# Reading a nanobody interface through its substitutions

The target is an alkylphosphonate utilization protein from Bdellovibrionota, or possibly one domain of it. The binding site spans several strands and their neighbouring loops, mixing hydrophobic side chains with acidic and basic ones.

Target sequence: MSEQNHNCPECNSSNTYPDGNMWACPECFHEWNPQAQDNPGDSTSSSESTPAFLDANGVPLSTGDTVATTKDLKMGKDTIKSGTKVKNIRLLDDPVDGHDIACKLPGHGSIYLKCSVVKKLS

Starting binder, a 120-residue nanobody: EVQLVESGGGLVQPGGSLRLSCTTSTSIRYFVETGWYRQAPGKQRELVASIMVGGWTDYADSMKGRFTISRDNARNTVFLEMNNLTTEDTAVYYCNALSNYIDRPSYNYWGQGTQVTVSS

A model of the two together, with the target as the first chain:
């Protein structure tokens, strides 16, 4: 039940001021959005209702899921065969060059994958 | 061209500590996994510790509890904290970074290595 307080989260300065939709600290030059602090988005961290991570068939995926590849995937001379099982995937909120899965594949090590080329197993 | 630069090696007495650093010349987010390997004279290169994007770590059994790997994406650096060192930890320590994507060839990048010597 903290009262409204716009102190800088970096240096705890009270000299902060609003700048558009953001707040700014003139002492350390930090900028932040106080509405983001009021957003309890982590209360839905396990939500399956968001469409951000859908397998090749449109089925929602979650970190920790087991999936299988839906087609042969080439990595130079190597090929990951269709139907290769991948356990304990990790979904990336900030995709890397269009890749939104990080996982370990037997025989291929750690790899960036895409939700669009896998299907959820069950 | 991707370059990995290690630092922090040196001579230390048994029971001592060292912190190794490895800085990547490109964004460290490009590498799905980064880590440290070592090679002692007459032995094969072996995994010490690795850390995946997302913060998950893997340690060789003999390093658990003594070594800690961490990753600082903002500084493009991976660290290895080594504690309670023994003479058996004497080796060249290599930084490793893996670029591995489904739609392109896999690349493994290695630093030059940094010598760690544990001697009384």
């Amino acid at each position: 039940m903290s009262e409204q307080n716009h102190n800088c989260p970096e240096c705890n300065s009270s000299n902060t001021y609003p700048d558009g939709n953001m707040w700014a600290c003139p002492e350390c030059f930090h900028e932040w959005n106080p509405q983001a602090q009021d957003n309890p988005g982590d209360s839905t961290s396990s939500s399956e209702s968001t469409p951000a991570f859908l397998d090749a068939n449109g089925v929602p995926l979650s970190t920790g899921d087991t999936v299988a590849t839906t087609k042969d995937l080439k990595m130079g001379k190597d090929t990951i065969k269709s139907g290769t099982k991948v356990k304990n995937i990790r979904l990336l909120d900030d995709p890397v060059d269009g890749h939104d899965i990080a996982c370990k594949l037997p025989g291929h090590g750690s790899i960036y994958l895409k939700c669009s080329v896998v299907k959820k197993l069950s | 061209e991707v370059q990995l630069v290690e630092s922090g090696g040196g001579l230390v007495q048994p029971g001592g500590s060292l912190r190794l650093s490895c800085t990547t010349s490109t964004s460290i987010r490009y590498f799905v996994e980064t880590g440290w390997y070592r090679q002692a004279p007459g032995k094969q290169r072996e995994l010490v510790a690795s850390i995946m994007v997302g913060g998950w770590t893997d340690y060789a059994d003999s390093m658990k509890g003594r070594f800690t790997i961490s990753r600082d994406n903002a500084r493009n650096t991976v660290f290895l904290e080594m504690n309670n060192l023994t003479t058996e930890d004497t080796a060249v320590y290599y930084c490793n970074a893996l670029s591995n994507y489904i739609d392109r060839p896999s690349y493994n990048y290695w630093g030059q290595g940094t010598q760690v010597t544990v001697s009384s």

Numbering is sequential along each chain and follows no antibody scheme. Target residues are always identified as such; all others belong to the binder, whose binding loops are CDR1, CDR2 and CDR3. Every structure and outcome here is computed rather than measured. Each variant is built on the running best, initially the starting binder, and compared with it.

## 1. Position 101

Which way does predicted affinity move with phenylalanine in place of Tyr101?

Result: Upward. The substitution is carried forward.

Either ring at this CDR3 position rests against target Val96, His99 and Tyr112, so the contacts alone do not explain the gain. Phenylalanine lacks tyrosine's hydroxyl and may avoid the cost of partly burying a polar group that has no partner.

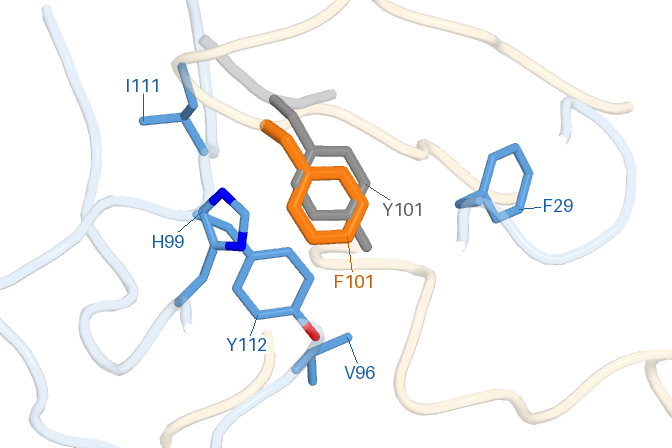
Phenylalanine (orange) in place of Tyr101 (gray, overlaid on the new pose), with target Val96, His99 and Tyr112 in blue. Here and below, any dashes link polar atoms that lie close in one sampled model; some don't hold up in repeat predictions, and the text doesn't count them.

## 2. Positions 53, 54, 102 and 103

Is a gain in affinity predicted with glutamate in place of both Val53 and Gly54, leucine in place of Ile102 and serine in place of Asp103?

Result: No, predicted affinity falls.

In CDR2, both glutamates touch target Leu92, and position 54 loses its backbone hydrogen bond to target Arg90. In CDR3, Leu102 exchanges target Ile111 for target Val117. Ser103 gives up aspartate's hydrogen bond to target His99 and salt bridge to target Lys114, gaining a backbone bond to target Lys74. Any of these changes could contribute.

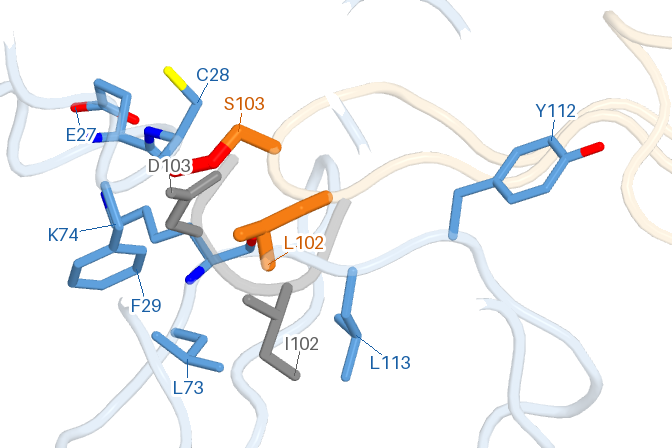
Leucine in place of Ile102 and serine in place of Asp103, near target Leu73, Lys74, Tyr112 and Leu113.

## 3. Positions 30, 32, 101 and 104

Is modelled binding tighter, looser or the same with arginine in place of Tyr30, isoleucine in place of Val32 and tyrosine in place of both Phe101 and Arg104?

Result: Far looser in the model.

In CDR1, Arg30 only grazes target Val96, where tyrosine packs, while Ile32 adds contact with target Ala102. In CDR3, Tyr104 reduces the salt bridge with target Asp97 to a hydrogen bond and loses a bond to the backbone of target Phe29. Restoring Tyr101 undoes the earlier gain, which probably accounts for part of the drop.

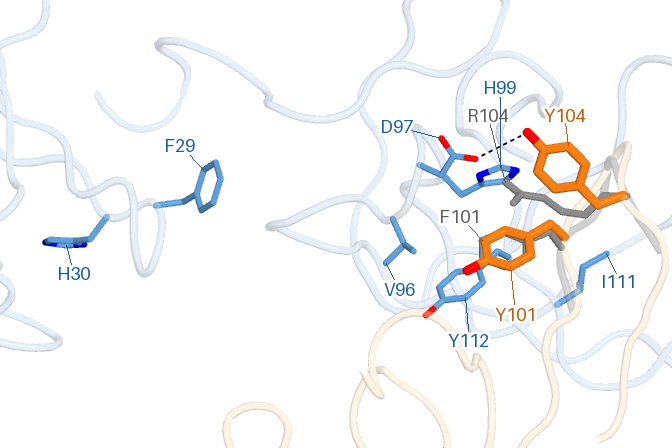
Tyrosine in place of Phe101 and Arg104, near target Val96, Asp97, His99 and Tyr112.

## 4. Position 103

What does alanine in place of Asp103 do to the predicted strength of the complex?

Result: It weakens the modelled complex.

Alanine has no carboxylate to hydrogen-bond with target His99 or pair with target Lys114. A backbone bond to target Lys74 appears, but apparently does not make up for the lost polar contacts.

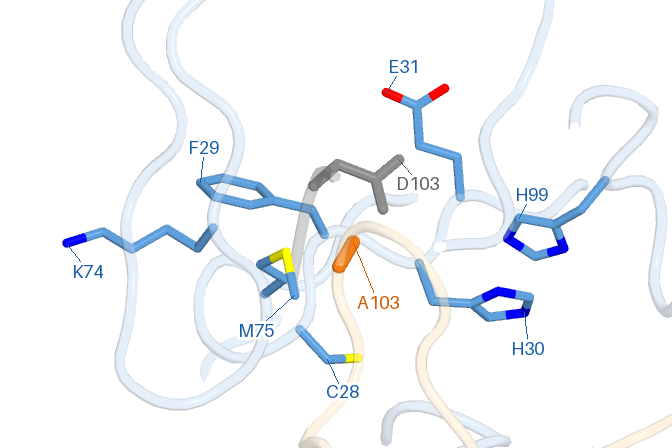
Alanine in place of Asp103, near target Lys74, Met75 and His99.

## 5. Position 32

Is the variant with threonine in place of Val32 worth pursuing for binding?

Result: No, it is predicted to bind worse.

Threonine keeps valine's packing against target Ser110, Ile111 and Tyr112 and adds a hydrogen bond to that serine's backbone. However, the pose shifts: CDR3 gains backbone bonds, while Ile102 leaves target Ile111 and Asp103 loses its bond to target His99. Exchanging a methyl for a hydroxyl seems to disturb the fit beyond the position itself.

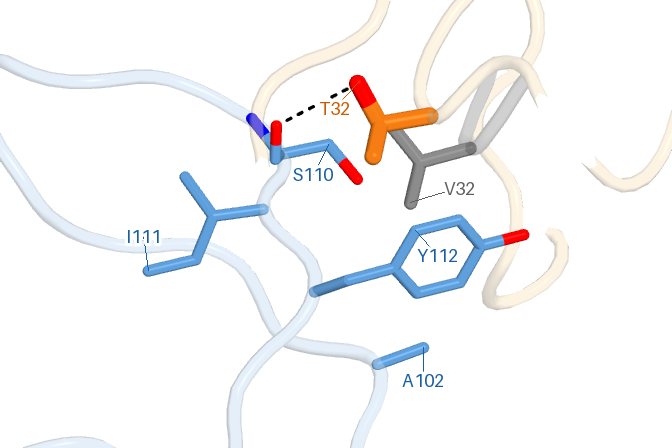
Threonine in place of Val32, near target Ser110, Ile111 and Tyr112.

## 6. Position 102

In which direction does computed affinity move with alanine in place of Ile102?

Result: Upward. This variant becomes the running best.

Alanine retains the backbone hydrogen bond with target Tyr112 and contact with target Leu113. It loses isoleucine's packing against target Leu73 and Ile111, and the salt bridge from Asp103 to target Lys114 also disappears. These losses do not explain an improvement. Possibly, removing a branch so close to the backbone lets CDR3 settle more easily against the target strand.

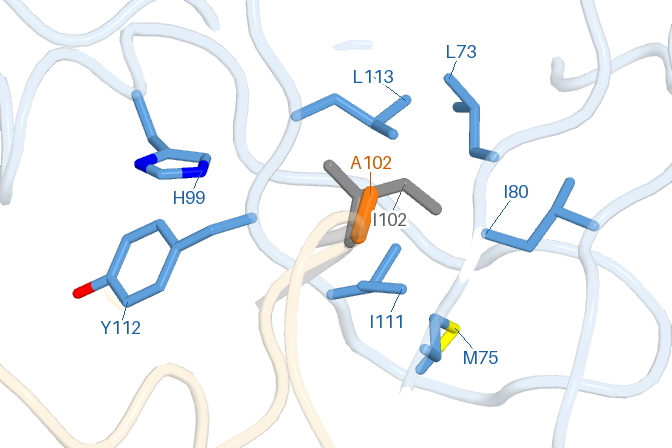
Alanine in place of Ile102, near target Leu73, Ile111, Tyr112 and Leu113.

## 7. Position 30

Is arginine in place of Tyr30 a gain-of-affinity substitution?

Result: No, predicted affinity is about the same, and the running best stands.

Tyrosine lies against target Val96, whereas arginine merely brushes target Cys28, Val96 and Tyr112. The ring's packing therefore seems dispensable, and this substitution alone is unlikely to explain the large loss in variant 3.

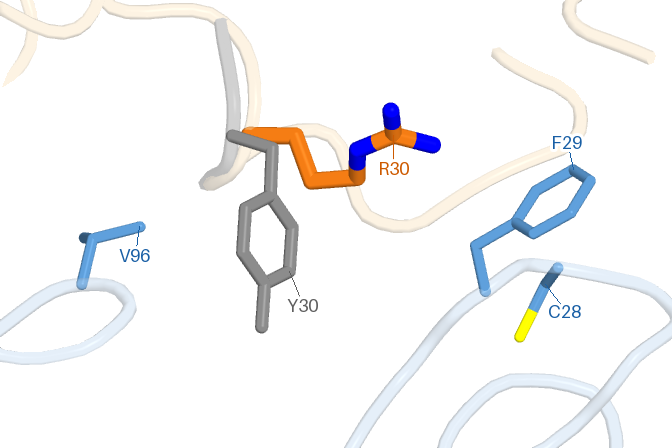
Arginine in place of Tyr30, near target Cys28, Phe29 and Val96.

## 8. Positions 29, 30, 101 and 102

What is the verdict on glycine in place of Arg29, proline in place of Tyr30 and valine in place of both Phe101 and Ala102: tighter, looser or the same?

Result: Much looser binding is predicted.

Arg29 forms a salt bridge with target Asp94, hydrogen-bonds to target Asp94, Pro95 and Tyr112, and leans on target Val96. Neither Gly29 nor Pro30 holds a lasting contact. Val101 also loses target Val96, although Val102 reaches target Leu73. Releasing this target loop is a plausible cause, but no single substitution can be blamed.

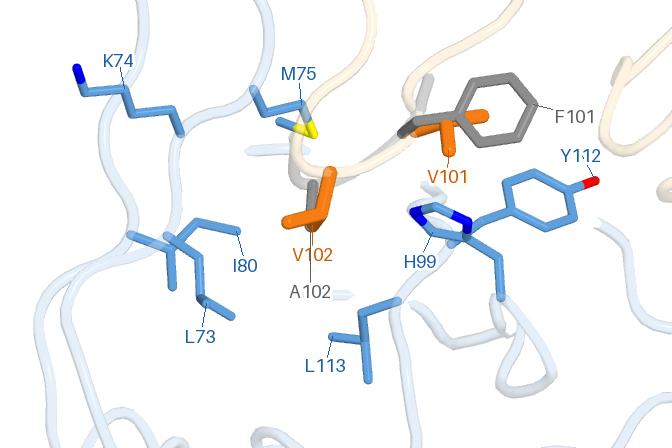
Valine in place of Phe101 and Ala102, near target Leu73, His99, Tyr112 and Leu113.

## 9. Positions 31, 32, 98 and 102

How does the strength of the complex respond to proline in place of Phe31, alanine in place of Val32, isoleucine in place of Leu98 and glycine in place of Ala102?

Result: Its computed strength drops sharply.

Position 31 makes little contact either way. Ala32 no longer reaches target Ile111, Ile98 leaves target Ser110, and Gly102 has no side chain to offer target Leu113. Arg29 also loses hydrogen bonds. Thinner packing may combine with altered loop shapes, since proline restricts a backbone and glycine loosens it.

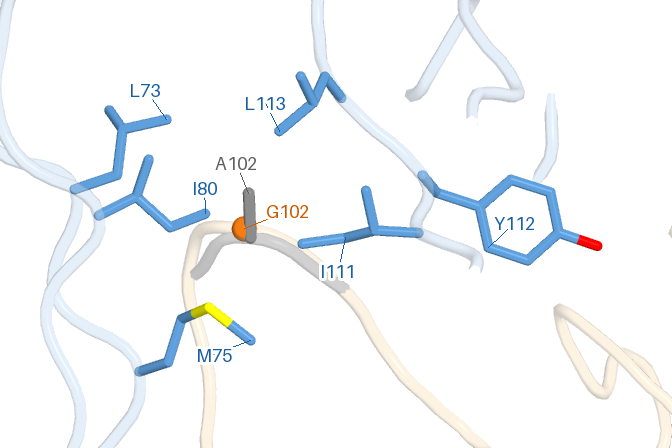
Glycine in place of Ala102, near target Ile111, Tyr112 and Leu113.

## 10. Position 58

Does glutamate in place of Asp58 merit pursuing?

Result: Not for binding, which is predicted to be essentially unchanged. Asp58 stays.

Aspartate at this CDR2 position has no stable target contact, while the longer glutamate forms a salt bridge with target Lys104. Such a pair may earn little because both charges already interact well with water.

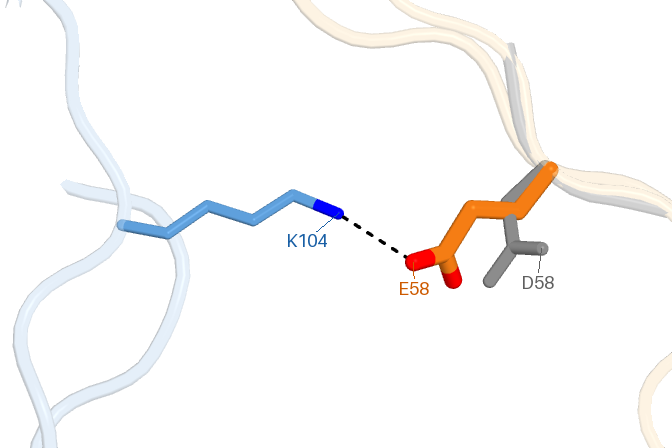
Glutamate in place of Asp58, with target Lys104.

## 11. Position 102

Where does expected affinity go with glutamate in place of Ala102?

Result: It stays about level, and Ala102 is retained.

Glutamate keeps the backbone bond to target Tyr112 and the packing against target Leu113, and adds target Leu73. It also hydrogen-bonds to target His99 as Asp103 stops doing so, perhaps an even exchange. The position evidently has room for a longer side chain, so small size alone is unlikely to explain variant 6.

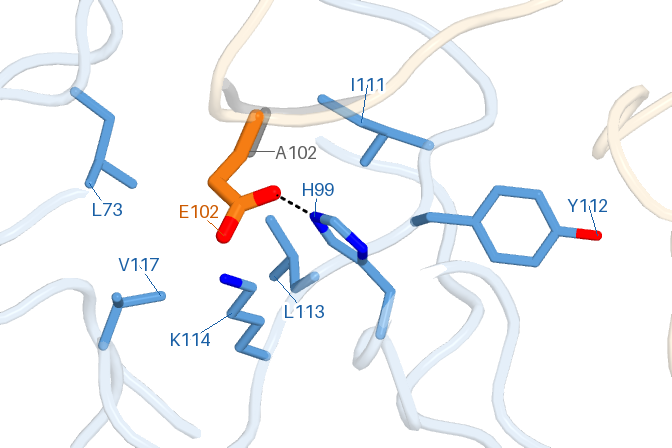
Glutamate in place of Ala102, near target Leu73, His99, Tyr112 and Leu113.

## 12. Position 105

Does alanine in place of Pro105 bring a gain in affinity?

Result: No, computed affinity hardly changes. Pro105 stays.

This CDR3 proline sits against target Gly76, while alanine only skims target Met75 and Gly76. Neither the contact nor proline's rigidity appears to matter much.

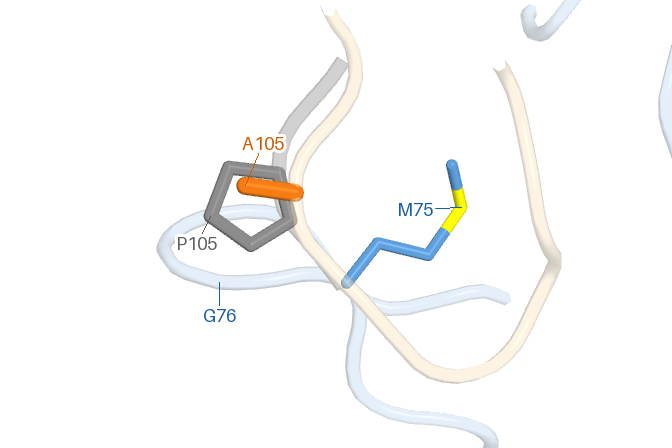
Alanine in place of Pro105, near target Met75 and Gly76.

## 13. Positions 54, 58, 98 and 101

Does binding tighten, loosen or hold with alanine in place of Gly54, tryptophan in place of Asp58, glutamate in place of Leu98 and histidine in place of Phe101?

Result: It is predicted to loosen greatly.

His101 keeps target His99 but loses target Val96 and Tyr112, and Glu98 gives up leucine's contact with target Ser110. Ala54 loses the backbone bond to target Arg90, while position 58 remains unengaged. Polar replacements at 98 and 101 may suit these packing roles poorly, though their effects are not isolated.

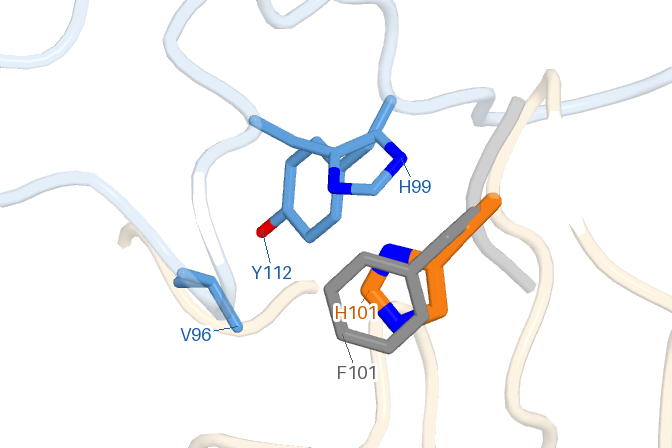
Histidine in place of Phe101, near target Val96, His99 and Tyr112.

## 14. Positions 54, 55, 101 and 104

What happens to the complex with threonine in place of Gly54, glutamine in place of Gly55, tryptophan in place of Phe101 and methionine in place of Arg104?

Result: It is predicted to be far weaker.

Trp101 keeps phenylalanine's partners and adds target Asp97, but neutral Met104 cannot keep arginine's salt bridge to that residue. Thr54 replaces a backbone bond to target Arg90 with packing, while Gln55 and Trp56 lose touch with that arginine. The lost charge pair, the bulkier ring and the removal of flexible glycines are all possible causes.

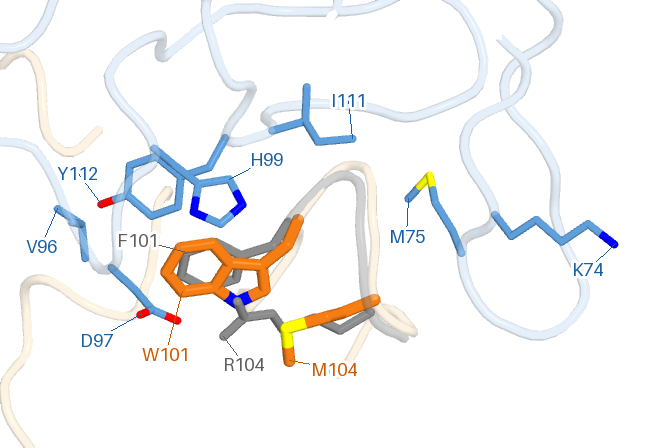
Tryptophan in place of Phe101 and methionine in place of Arg104, near target Met75, Val96, Asp97 and His99.

## 15. Positions 30, 54, 56 and 99

Is a variant worth pursuing with arginine in place of Tyr30, alanine in place of Gly54, glutamine in place of Trp56 and glutamate in place of Ser99?

Result: Yes, it is predicted to bind better, and all four substitutions enter the running best.

Ala54 packs against target Arg90, where glycine offers a backbone bond. Gln56 keeps tryptophan's contact with that arginine but loses target Lys104. Arg30 makes only glancing contact, and position 99 has no steady partner before or after. Elsewhere, Arg29 gains packing against target Asp94 while losing its bond to target Pro95, and Pro105 reaches target Met75. Arg30 alone is neutral in variant 7, but the source of the gain remains unresolved.

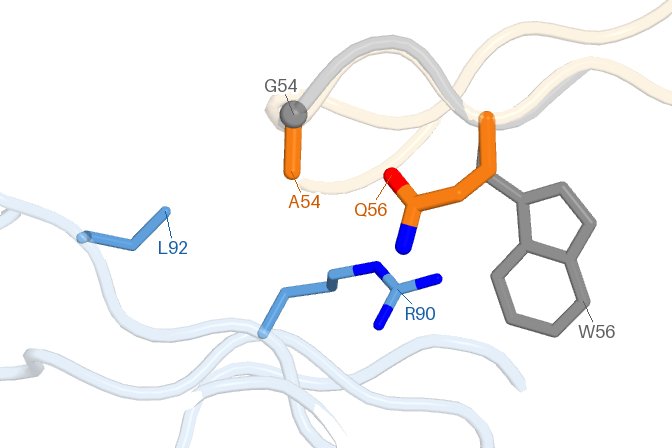
Alanine in place of Gly54 and glutamine in place of Trp56, near target Arg90 and Leu92.

## 16. Positions 27, 101, 102 and 103

Which way does affinity move with valine in place of Ser27, asparagine in place of Phe101, glycine in place of Ala102 and tyrosine in place of Asp103?

Result: Steeply downward in the prediction.

The binder cannot be placed reliably, so its new contacts are unknown. In the running best, Ser27 has no lasting contact, whereas positions 101 to 103 engage target Val96, His99 and Ile111 through Leu113. Changing that whole stretch plausibly removes much of the support for CDR3.

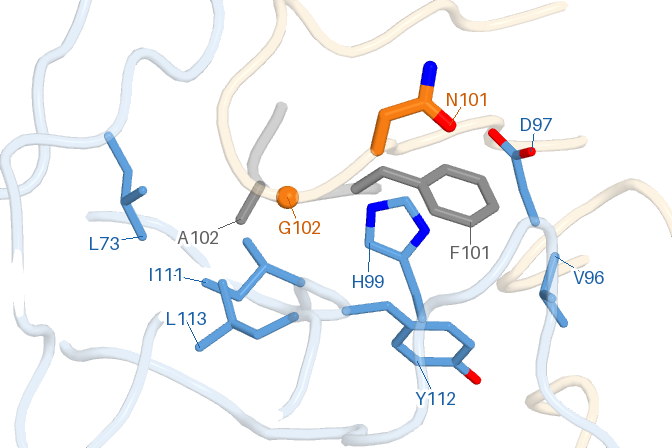
Asparagine in place of Phe101 and glycine in place of Ala102, drawn with target Val96, His99, Tyr112 and Leu113.

## 17. Positions 27, 100, 102 and 106

Is affinity gained with threonine in place of both Ser27 and Asn100, isoleucine in place of Ala102 and lysine in place of Ser106?

Result: No, modelled affinity declines.

Thr100 keeps the backbone bond with target Tyr112 and adds target Met75, but loses asparagine's hydrogen bonds to the backbone of target His108 and Ser110. Ile102 trades target Ile111 for target Lys114, and position 27 stays unengaged. New salt bridges join Lys106 to target Asp78 and Glu33 to target Lys104. The lost hydrogen bonds and the return of isoleucine may outweigh them.

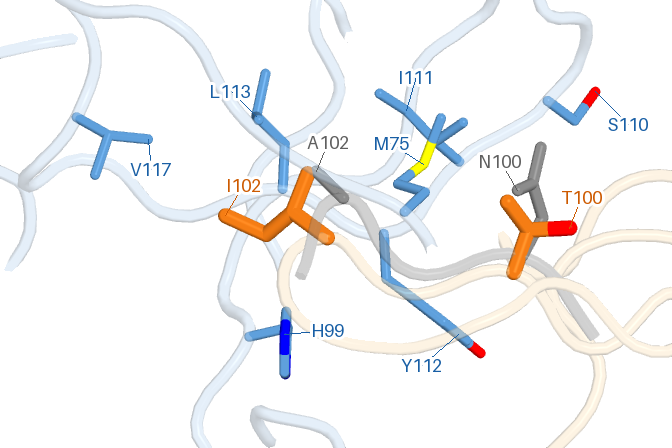
Threonine in place of Asn100 and isoleucine in place of Ala102, near target Met75, Ser110, Ile111 and Tyr112.

## The overall best design

Variant 15 is the overall best, with a confidently modelled interface and far better predicted binding than the start. It carries Phe101 from variant 1 and Ala102 from variant 6, together with Arg30, Ala54, Gln56 and Glu99.

Final sequence: EVQLVESGGGLVQPGGSLRLSCTTSTSIRRFVETGWYRQAPGKQRELVASIMVAGQTDYADSMKGRFTISRDNARNTVFLEMNNLTTEDTAVYYCNALENFADRPSYNYWGQGTQVTVSS

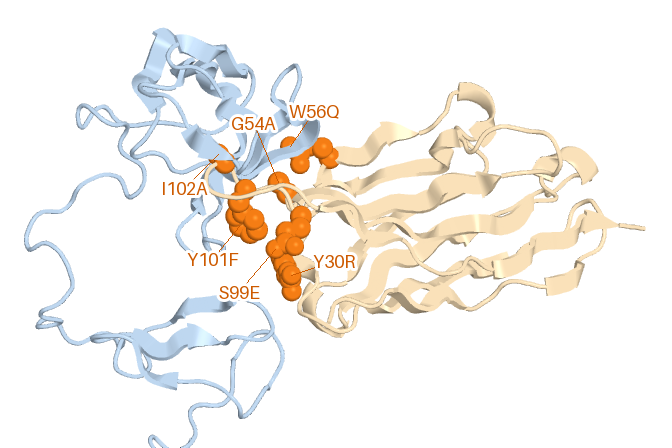
The whole final complex, with the target pale blue, the binder pale orange and side chains that differ from the start as orange spheres.

## What this target wants from a binder

The predictions favor a CDR3 that pairs its backbone with target Tyr112 through positions 100 and 102. Asparagine at 100 adds hydrogen bonds along that strand. Phenylalanine is preferred to tyrosine at 101, against target Val96, His99 and Tyr112. At 102, alanine does better than isoleucine, and glutamate does about as well as alanine. Aspartate is favored over alanine at 103, beside target His99, and nonpolar valine over threonine at 32.

The favored designs also keep Arg29 and Arg104 opposite target Asp94 and Asp97, and Glu33, Met52 and Leu98 around target Ser110. In the best, Ala54 and Gln56 lie against target Arg90. None of these positions is tested alone, so their individual value is less certain.

Positions 30, 58 and 105 tolerate the single substitutions tried. The predictions argue against stripping the loop-facing arginines, making 101 small or polar, or putting glycine at 102, although that evidence comes from combined substitutions. They also discourage judging a design by added contacts: a new salt bridge can leave predicted affinity level, and a new hydrogen bond can accompany a loss.